The target is the dihydrolipoyllysine-residue acetyltransferase component of the pyruvate dehydrogenase complex from Pseudomonadota.

Target sequence: MSDSQLPWPVEDFSAYGAVEEKSLGKIQQYVGKVMQRNWSMIPHVTHHDEADITVFEQRRKAWNAEHPDQKRTLLPALMKCAVAMLKEFPQYNCSLSADGATLYQKGYYHIGFAVDVPGGLLVPVVRDCDKKSMDEITAEIVALSEKARGKGLAMQEMSGGCFTLSSLGHIGGTAFTPIINAPEVAILGITRTQQRFVPDADGQPVLRQMLPLSLSYDHRVINGADAARCLTFMASWLADFEFA

Starting minibinder sequence: SRLRRDVEREWAGWTADHILNWANYFFKELSDLEAALAASGGGEGDAELAAIIADLRELVRILFALSAEQERRERQ

Predicted complex (target, then binder):
């Protein structure tokens, strides 16, 4: 390879104060290699926006009050939103070949979601989200999450994703720059909902619930103006979505 | 082996299910790397990739074995 990289700087840390040495575990080392490959091979750009989910949350709570055995949560709706987005912007439903010469546009809609497990994050995949009801998607999310935290996911349950959702909503933060799960071309980060005063049509402040969205994308495949339109579409979809 | 003993120490106290989760994760990564090597035309870096694959294959084998051993302990 003609790539000349500067070596990692070597420093005697003990010259500057007390140091505790800890070994990095094998899981951490190999996940680190995977993350470094994805980061270094994909020219990442992240576009940040917010979705006004005030009406969405009112509708969700009203549905849950009327249907306590069929409760709705945000993540299954985000999977349906992702399917709608992939249909509207099919460039997000692609993967590049290893040599970068071929673009594979996918005719299927399998959405991955990150699950926190001992040792790190795993990304199970809900297949055929375009053909499944909200109840079916919800049941699969629950089943895959239980497997991930319990008896373990099969390799096939972590394979074949088109697009990935990574939610930090219960932890916090205003935004982050998620690393794309190769060979996908984009990943959506979701953080904790924020309350914000926004002017109404008459210029008066109203309190709204805003969902922060962070879309990382592969700039080899996706151009920056499309990322802004993509997030505007997703925000509008959520604002118009009705639970049924 | 040394790798086996290092892995055993790192994952002491893990359940069989937790070990199995990561065995399957790394098996998926191994499969992807093997496909990448097979698609390569013998270019530079194939030897390094083959070495990474060999190391990962050994790790995957050890994780599946440890998961099975841990499952037997948990049944007792």

All structures here are predictions, and the effect of each mutation is computed from them rather than measured.

## Candidate 1: position 17

Changing D to G at position 17 is predicted to be very helpful. The aspartate, in the binder's second helix, presses against target loop residues G150 and K151, whereas glycine only grazes that loop. Binder N24 also gains contact with target M155, while binder N21 loses target G152. Removing the side chain probably relieves crowding, or takes a carboxylate away from the loop's backbone carbonyls. This becomes the baseline.

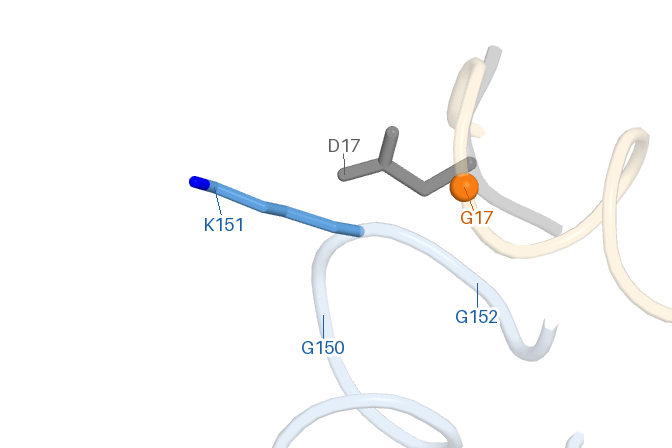
D to G at position 17 beside target G150, K151 and G152, with the old side chain gray, the new one orange and target residues blue. Here and below, any dashes link polar atoms that lie close in one sampled model; the description keeps to bonds found in a majority of the models.

## Candidate 2: positions 20 and 33

With L to F at position 20 and L to M at position 33, computed binding is essentially unchanged. Both sit in the second helix. The phenylalanine rests on target G152 and L153, along a loop that leucine only brushes, while methionine gives up a marginal contact with target R37. The added contact brings no clear net gain, and the baseline stays.

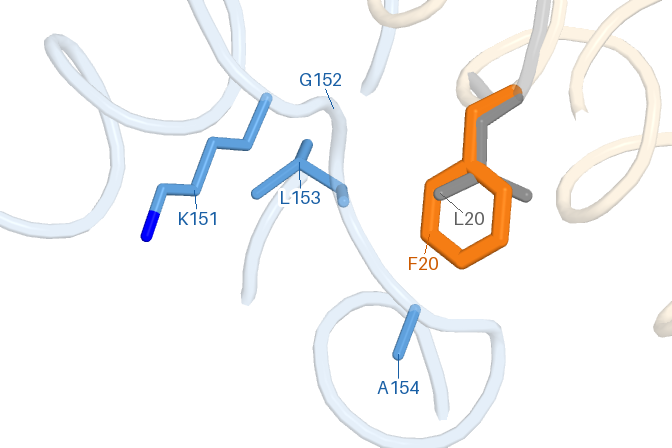
L to F at position 20 beside target K151 through A154.

## Candidate 3: positions 20, 24 and 33

Combining L to G at position 20, N to L at position 24 and L to D at position 33 is computed to be strongly unfavorable. Binder L24 still meets target A154 and M155 but cannot make asparagine's hydrogen bond to the target L153 backbone. Another glycine may also loosen the second helix. A new salt bridge from binder D33 to target R37 does not rescue the set, which is dropped.

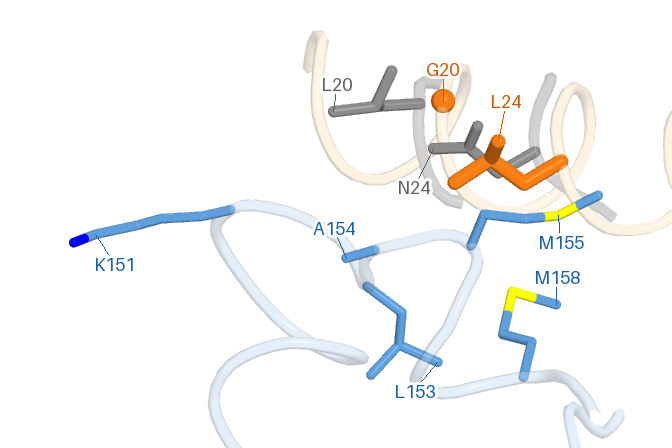
N to L at position 24 and L to G at position 20 near target K151, L153, A154 and M155.

## Candidate 4: positions 21, 26 and 27

Together, N to V at position 21, F to I at position 26 and F to M at position 27 are predicted to be harmless, though no improvement. Valine forfeits hydrogen bonds to the target backbone at A148 and L153 but lies against more of that loop. Isoleucine keeps target I27 and loses Y30, and methionine hardly reaches target M155. Gains elsewhere, including a hydrogen bond from binder E29 to target Y30, may offset the losses. The baseline is unchanged.

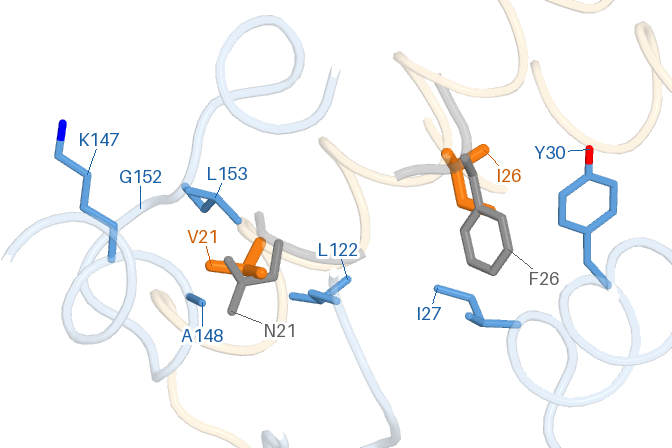
N to V at position 21 and F to I at position 26 with target I27, Y30, L122, A148 and L153.

## Candidate 5: positions 18, 25 and 29

Computed binding goes down with H to R at position 18, Y to F at position 25 and E to D at position 29. Arginine lacks histidine's hydrogen bond to the target R149 backbone, and phenylalanine loses target V31. The shorter aspartate keeps the salt bridge to target R37 but exchanges target V34 for Y30. Any of these second-helix changes could be responsible, and none is kept.

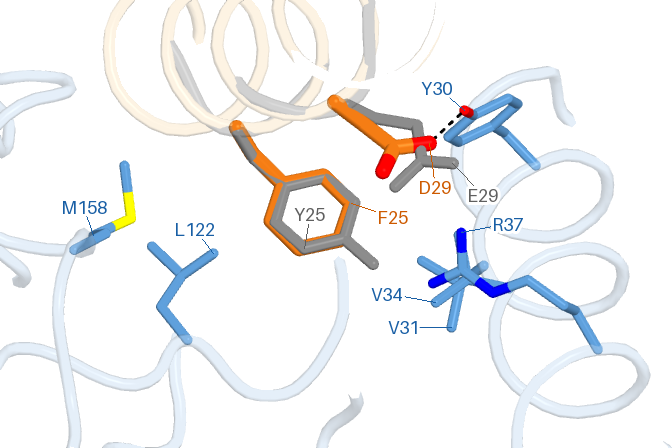
Y to F at position 25 and E to D at position 29 with target Y30, V31, V34, R37 and L122.

## Candidate 6: positions 17, 18 and 22

A candidate carrying G to N at position 17, H to F at position 18 and W to L at position 22 is predicted to bind far more weakly, and is set aside. It cannot be placed reliably on the target, so there are no new contacts to interpret. It puts a side chain back at position 17 and removes groups that hydrogen-bond to the target backbone at R149 and P118, all plausible costs.

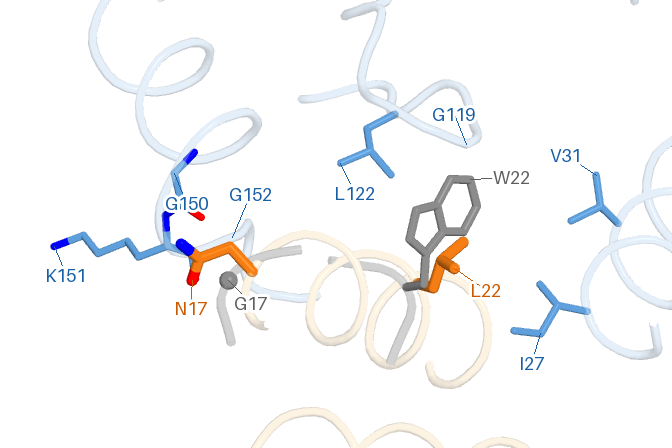
W to L at position 22 and G to N at position 17 with target I27, V31, L122 and G150 through G152.

## Candidate 7: position 22

On its own, W to L at position 22 is predicted to be very harmful. The tryptophan lies between target helix residues I27 and V31 and target V117, G119, G120 and L122, with its ring NH bonded to the target P118 backbone. Of these, leucine retains only I27. It appears too small to span the pocket, and its side chain has no hydrogen-bond donor. The baseline keeps W22.

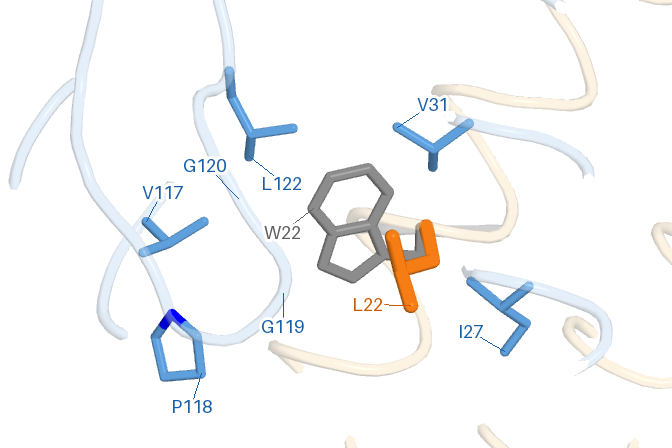
W to L at position 22 among target I27, V31, V117 through G120 and L122.

## Candidate 8: position 24

The single mutation N to Y at position 24 is computed to be unfavorable. Tyrosine preserves the contacts with target A154 and M155, but the hydrogen bond to the target L153 backbone disappears, as it does with leucine. This suggests that the site rewards a short amide able to pair with exposed backbone. Asparagine stays.

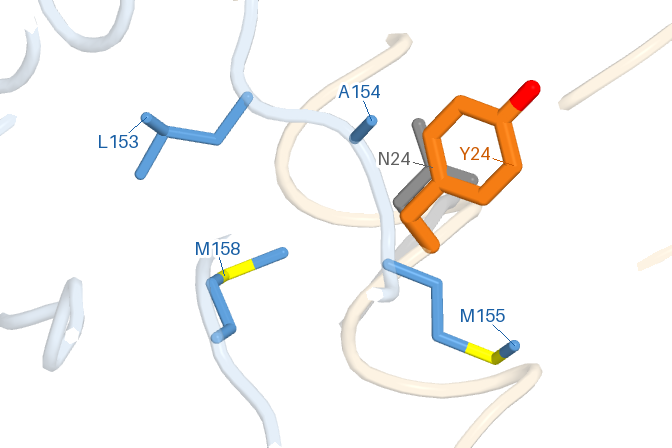
N to Y at position 24 beside target L153, A154, M155 and M158.

## Candidate 9: positions 6 and 11

Computed binding goes up with D to M at position 6 and W to V at position 11, both in the first helix. Methionine lies against target K26, where aspartate has no lasting contact. Valine gives up tryptophan's hold on target K26 and only skims I27. Meanwhile binder V7 reaches target K26, and binder E10 gains contact with target I27 and a hydrogen bond to the target Q28 backbone. The helix may seat better with its bulk redistributed, though neither mutation can be credited alone. Both enter the baseline.

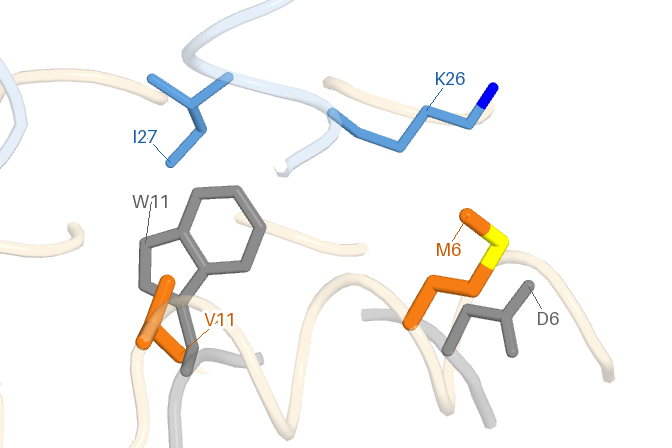
W to V at position 11 and D to M at position 6 beside target K26 and I27.

## Candidate 10: positions 20, 55 and 59

The combination of L to P at position 20, D to E at position 55 and L to Y at position 59 is predicted to be very harmful. The third helix actually gains contacts: binder E55 forms a salt bridge with target K26 and a hydrogen bond to Y30, and binder Y59 bonds to the target I27 backbone. However, binder H18 loses its bond to target R149. Proline distorting the second helix is a reasonable suspect, although it is not tested alone. The baseline stands.

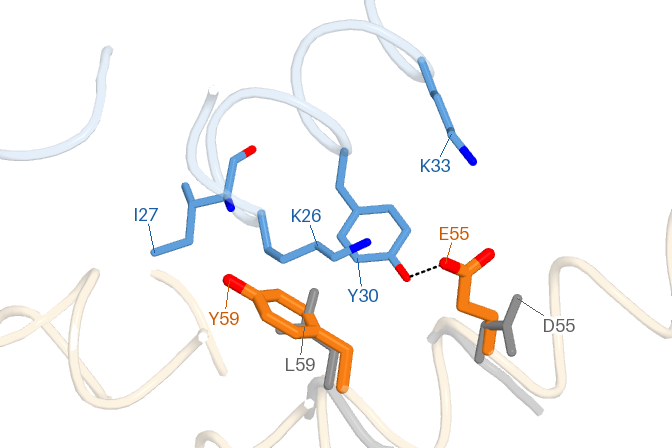
L to Y at position 59 and D to E at position 55 near target K26, I27, Y30 and K33.

## Candidate 11: positions 26 and 56

With F to Y at position 26 and L to D at position 56, the design is predicted to bind more weakly. Tyrosine adds hydrogen bonds to the target backbone at I27 and V31, and aspartate bonds to target Y30, but binder L59 loses contact with that ring. The new bonds may not repay the cost of stripping water from polar groups in a largely hydrophobic patch. Neither mutation is kept.

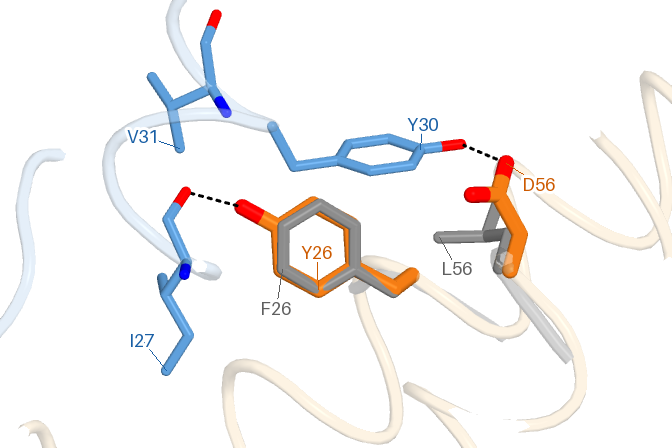
F to Y at position 26 and L to D at position 56 beside target I27, Y30 and V31.

## Candidate 12: positions 26, 27 and 29

With F to L at position 26, F to Q at position 27 and E to L at position 29, the design is predicted to bind more tightly. Binder L26 keeps target Y30 while releasing I27, and binder Q27 still meets target M155. Binder L29 stays on target V34 without the salt bridge to R37. In the third helix, binder D55 gains a salt bridge to target K26 and a hydrogen bond to target Y30. Leucines may suit this nonpolar face of the target helix, but the individual effects are not separated. This set joins the baseline.

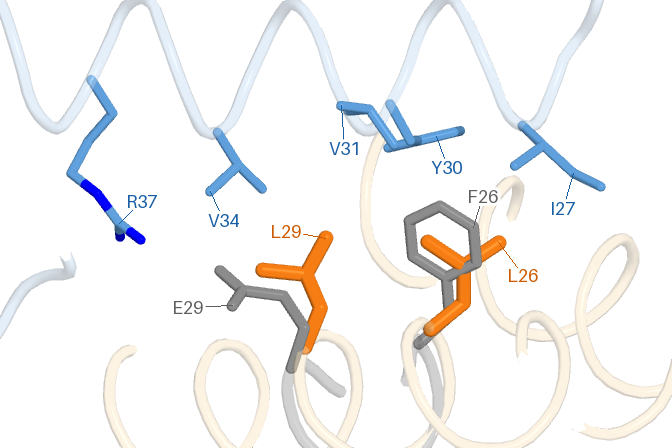
F to L at position 26 and E to L at position 29 along target I27, Y30, V31, V34 and R37.

## Candidate 13: positions 3 and 63

Introducing L to E at position 3 and L to V at position 63 is predicted to be neutral. In the first helix, glutamate maintains leucine's contact with target K26, and in the third, valine still reaches target I27. These peripheral sites seem to tolerate the pair, and the baseline remains as it is.

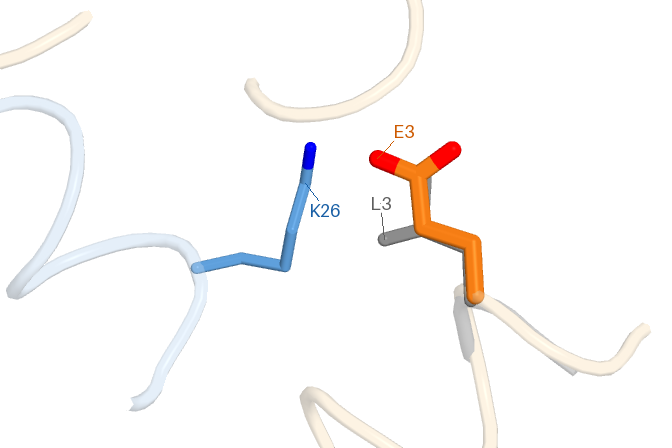
L to E at position 3 beside target K26.

## Candidate 14: positions 22 and 24

Pairing W to L at position 22 with N to Y at position 24 sends computed binding sharply down. Leucine again touches only target I27, and tyrosine lies along target L153 through M155 without the backbone hydrogen bond. Binder M6 and V7 also lose target K26. The outcome agrees with each mutation's effect alone, and the pair is dropped.

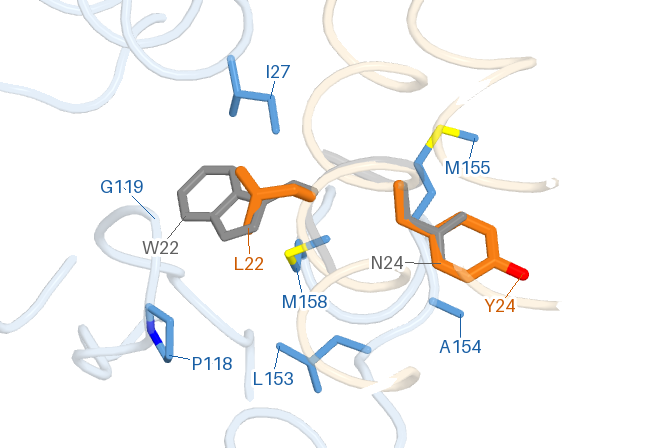
W to L at position 22 and N to Y at position 24 with target I27, P118, G119 and L153 through M155.

## Candidate 15: positions 22 and 24

Changing W to D at position 22 and N to L at position 24 is computed to be highly unfavorable. The modelled placement is too uncertain for contacts to be read. A small charged group is presumably a poor match for tryptophan's mostly nonpolar pocket, and leucine cannot supply the side-chain hydrogen bond to target L153. The baseline is retained.

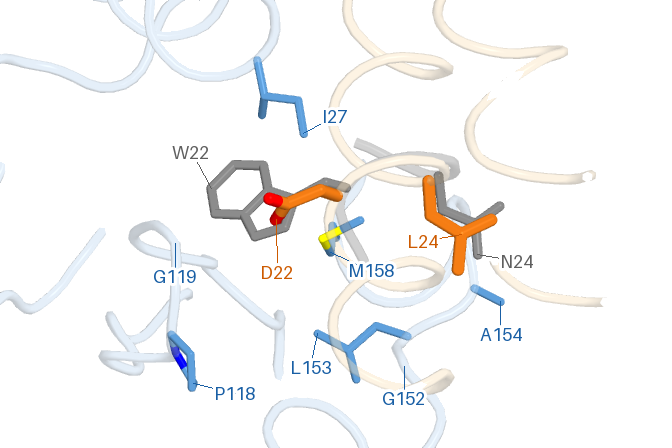
W to D at position 22 and N to L at position 24 with target I27, P118, G119, L153 and A154.

## Candidate 16: positions 18 and 22

Together, H to A at position 18 and W to L at position 22 are predicted to be harmful. Alanine still touches target P118 but loses the bond to the target R149 backbone, and leucine once more reaches only target I27. The penalty is milder than in candidate 7, but the baseline differs and the contacts do not explain why. Neither mutation is carried forward.

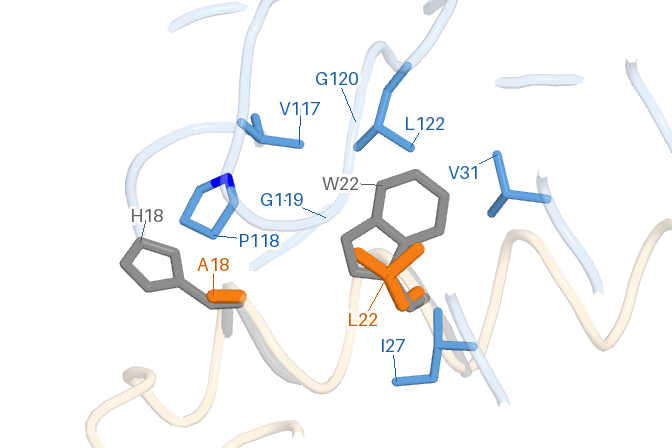
W to L at position 22 and H to A at position 18 among target I27, V31, V117 through G120 and L122.

## The resulting design

Candidate 12 is the best overall and is predicted to bind far more tightly than the start. It differs from the starting binder in carrying M6, V11, G17, L26, Q27 and L29.

Final sequence: SRLRRMVEREVAGWTAGHILNWANYLQKLLSDLEAALAASGGGEGDAELAAIIADLRELVRILFALSAEQERRERQ

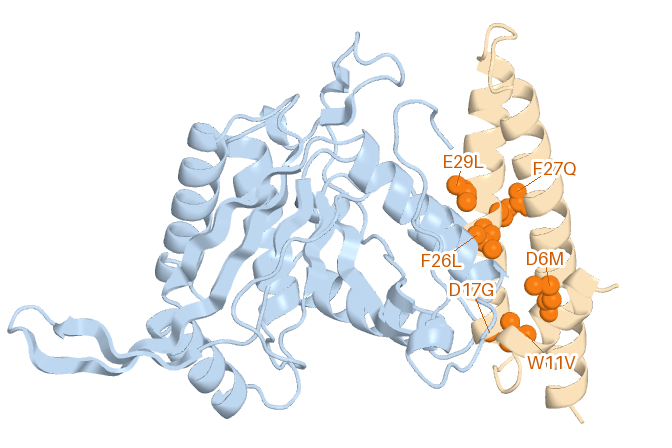
The final complex, with the target pale blue, the binder pale orange and side chains that differ from the start as orange spheres.

## What this target wants

The predictions favor a second helix that combines hydrophobic fit with hydrogen bonds to the target's backbone. The clearest preferences, each isolated by a single mutation, are for binder W22 in the pocket between target I27, V31 and V117 through L122, binder N24 against the target L153 backbone, and binder G17 beside target G150 and K151. Binder H18 and N21 also bond to backbone, though H18 is never changed alone and valine at position 21 is tolerated in one combination.

Along the target helix, where the evidence comes from grouped mutations, the predictions favor aliphatic side chains: binder M6 at target K26, a small V11 nearby, binder L26, L56 and L59 around target Y30, and binder L29 on target V34. Binder E10 and D55 add polar contacts, while a salt bridge to target R37 appears dispensable.

The predictions argue against shrinking binder W22 or giving up the amide at position 24. More tentatively, they disfavor glycine or proline at position 20 and added polarity at positions 26 and 56, even when the design gains hydrogen bonds or salt bridges.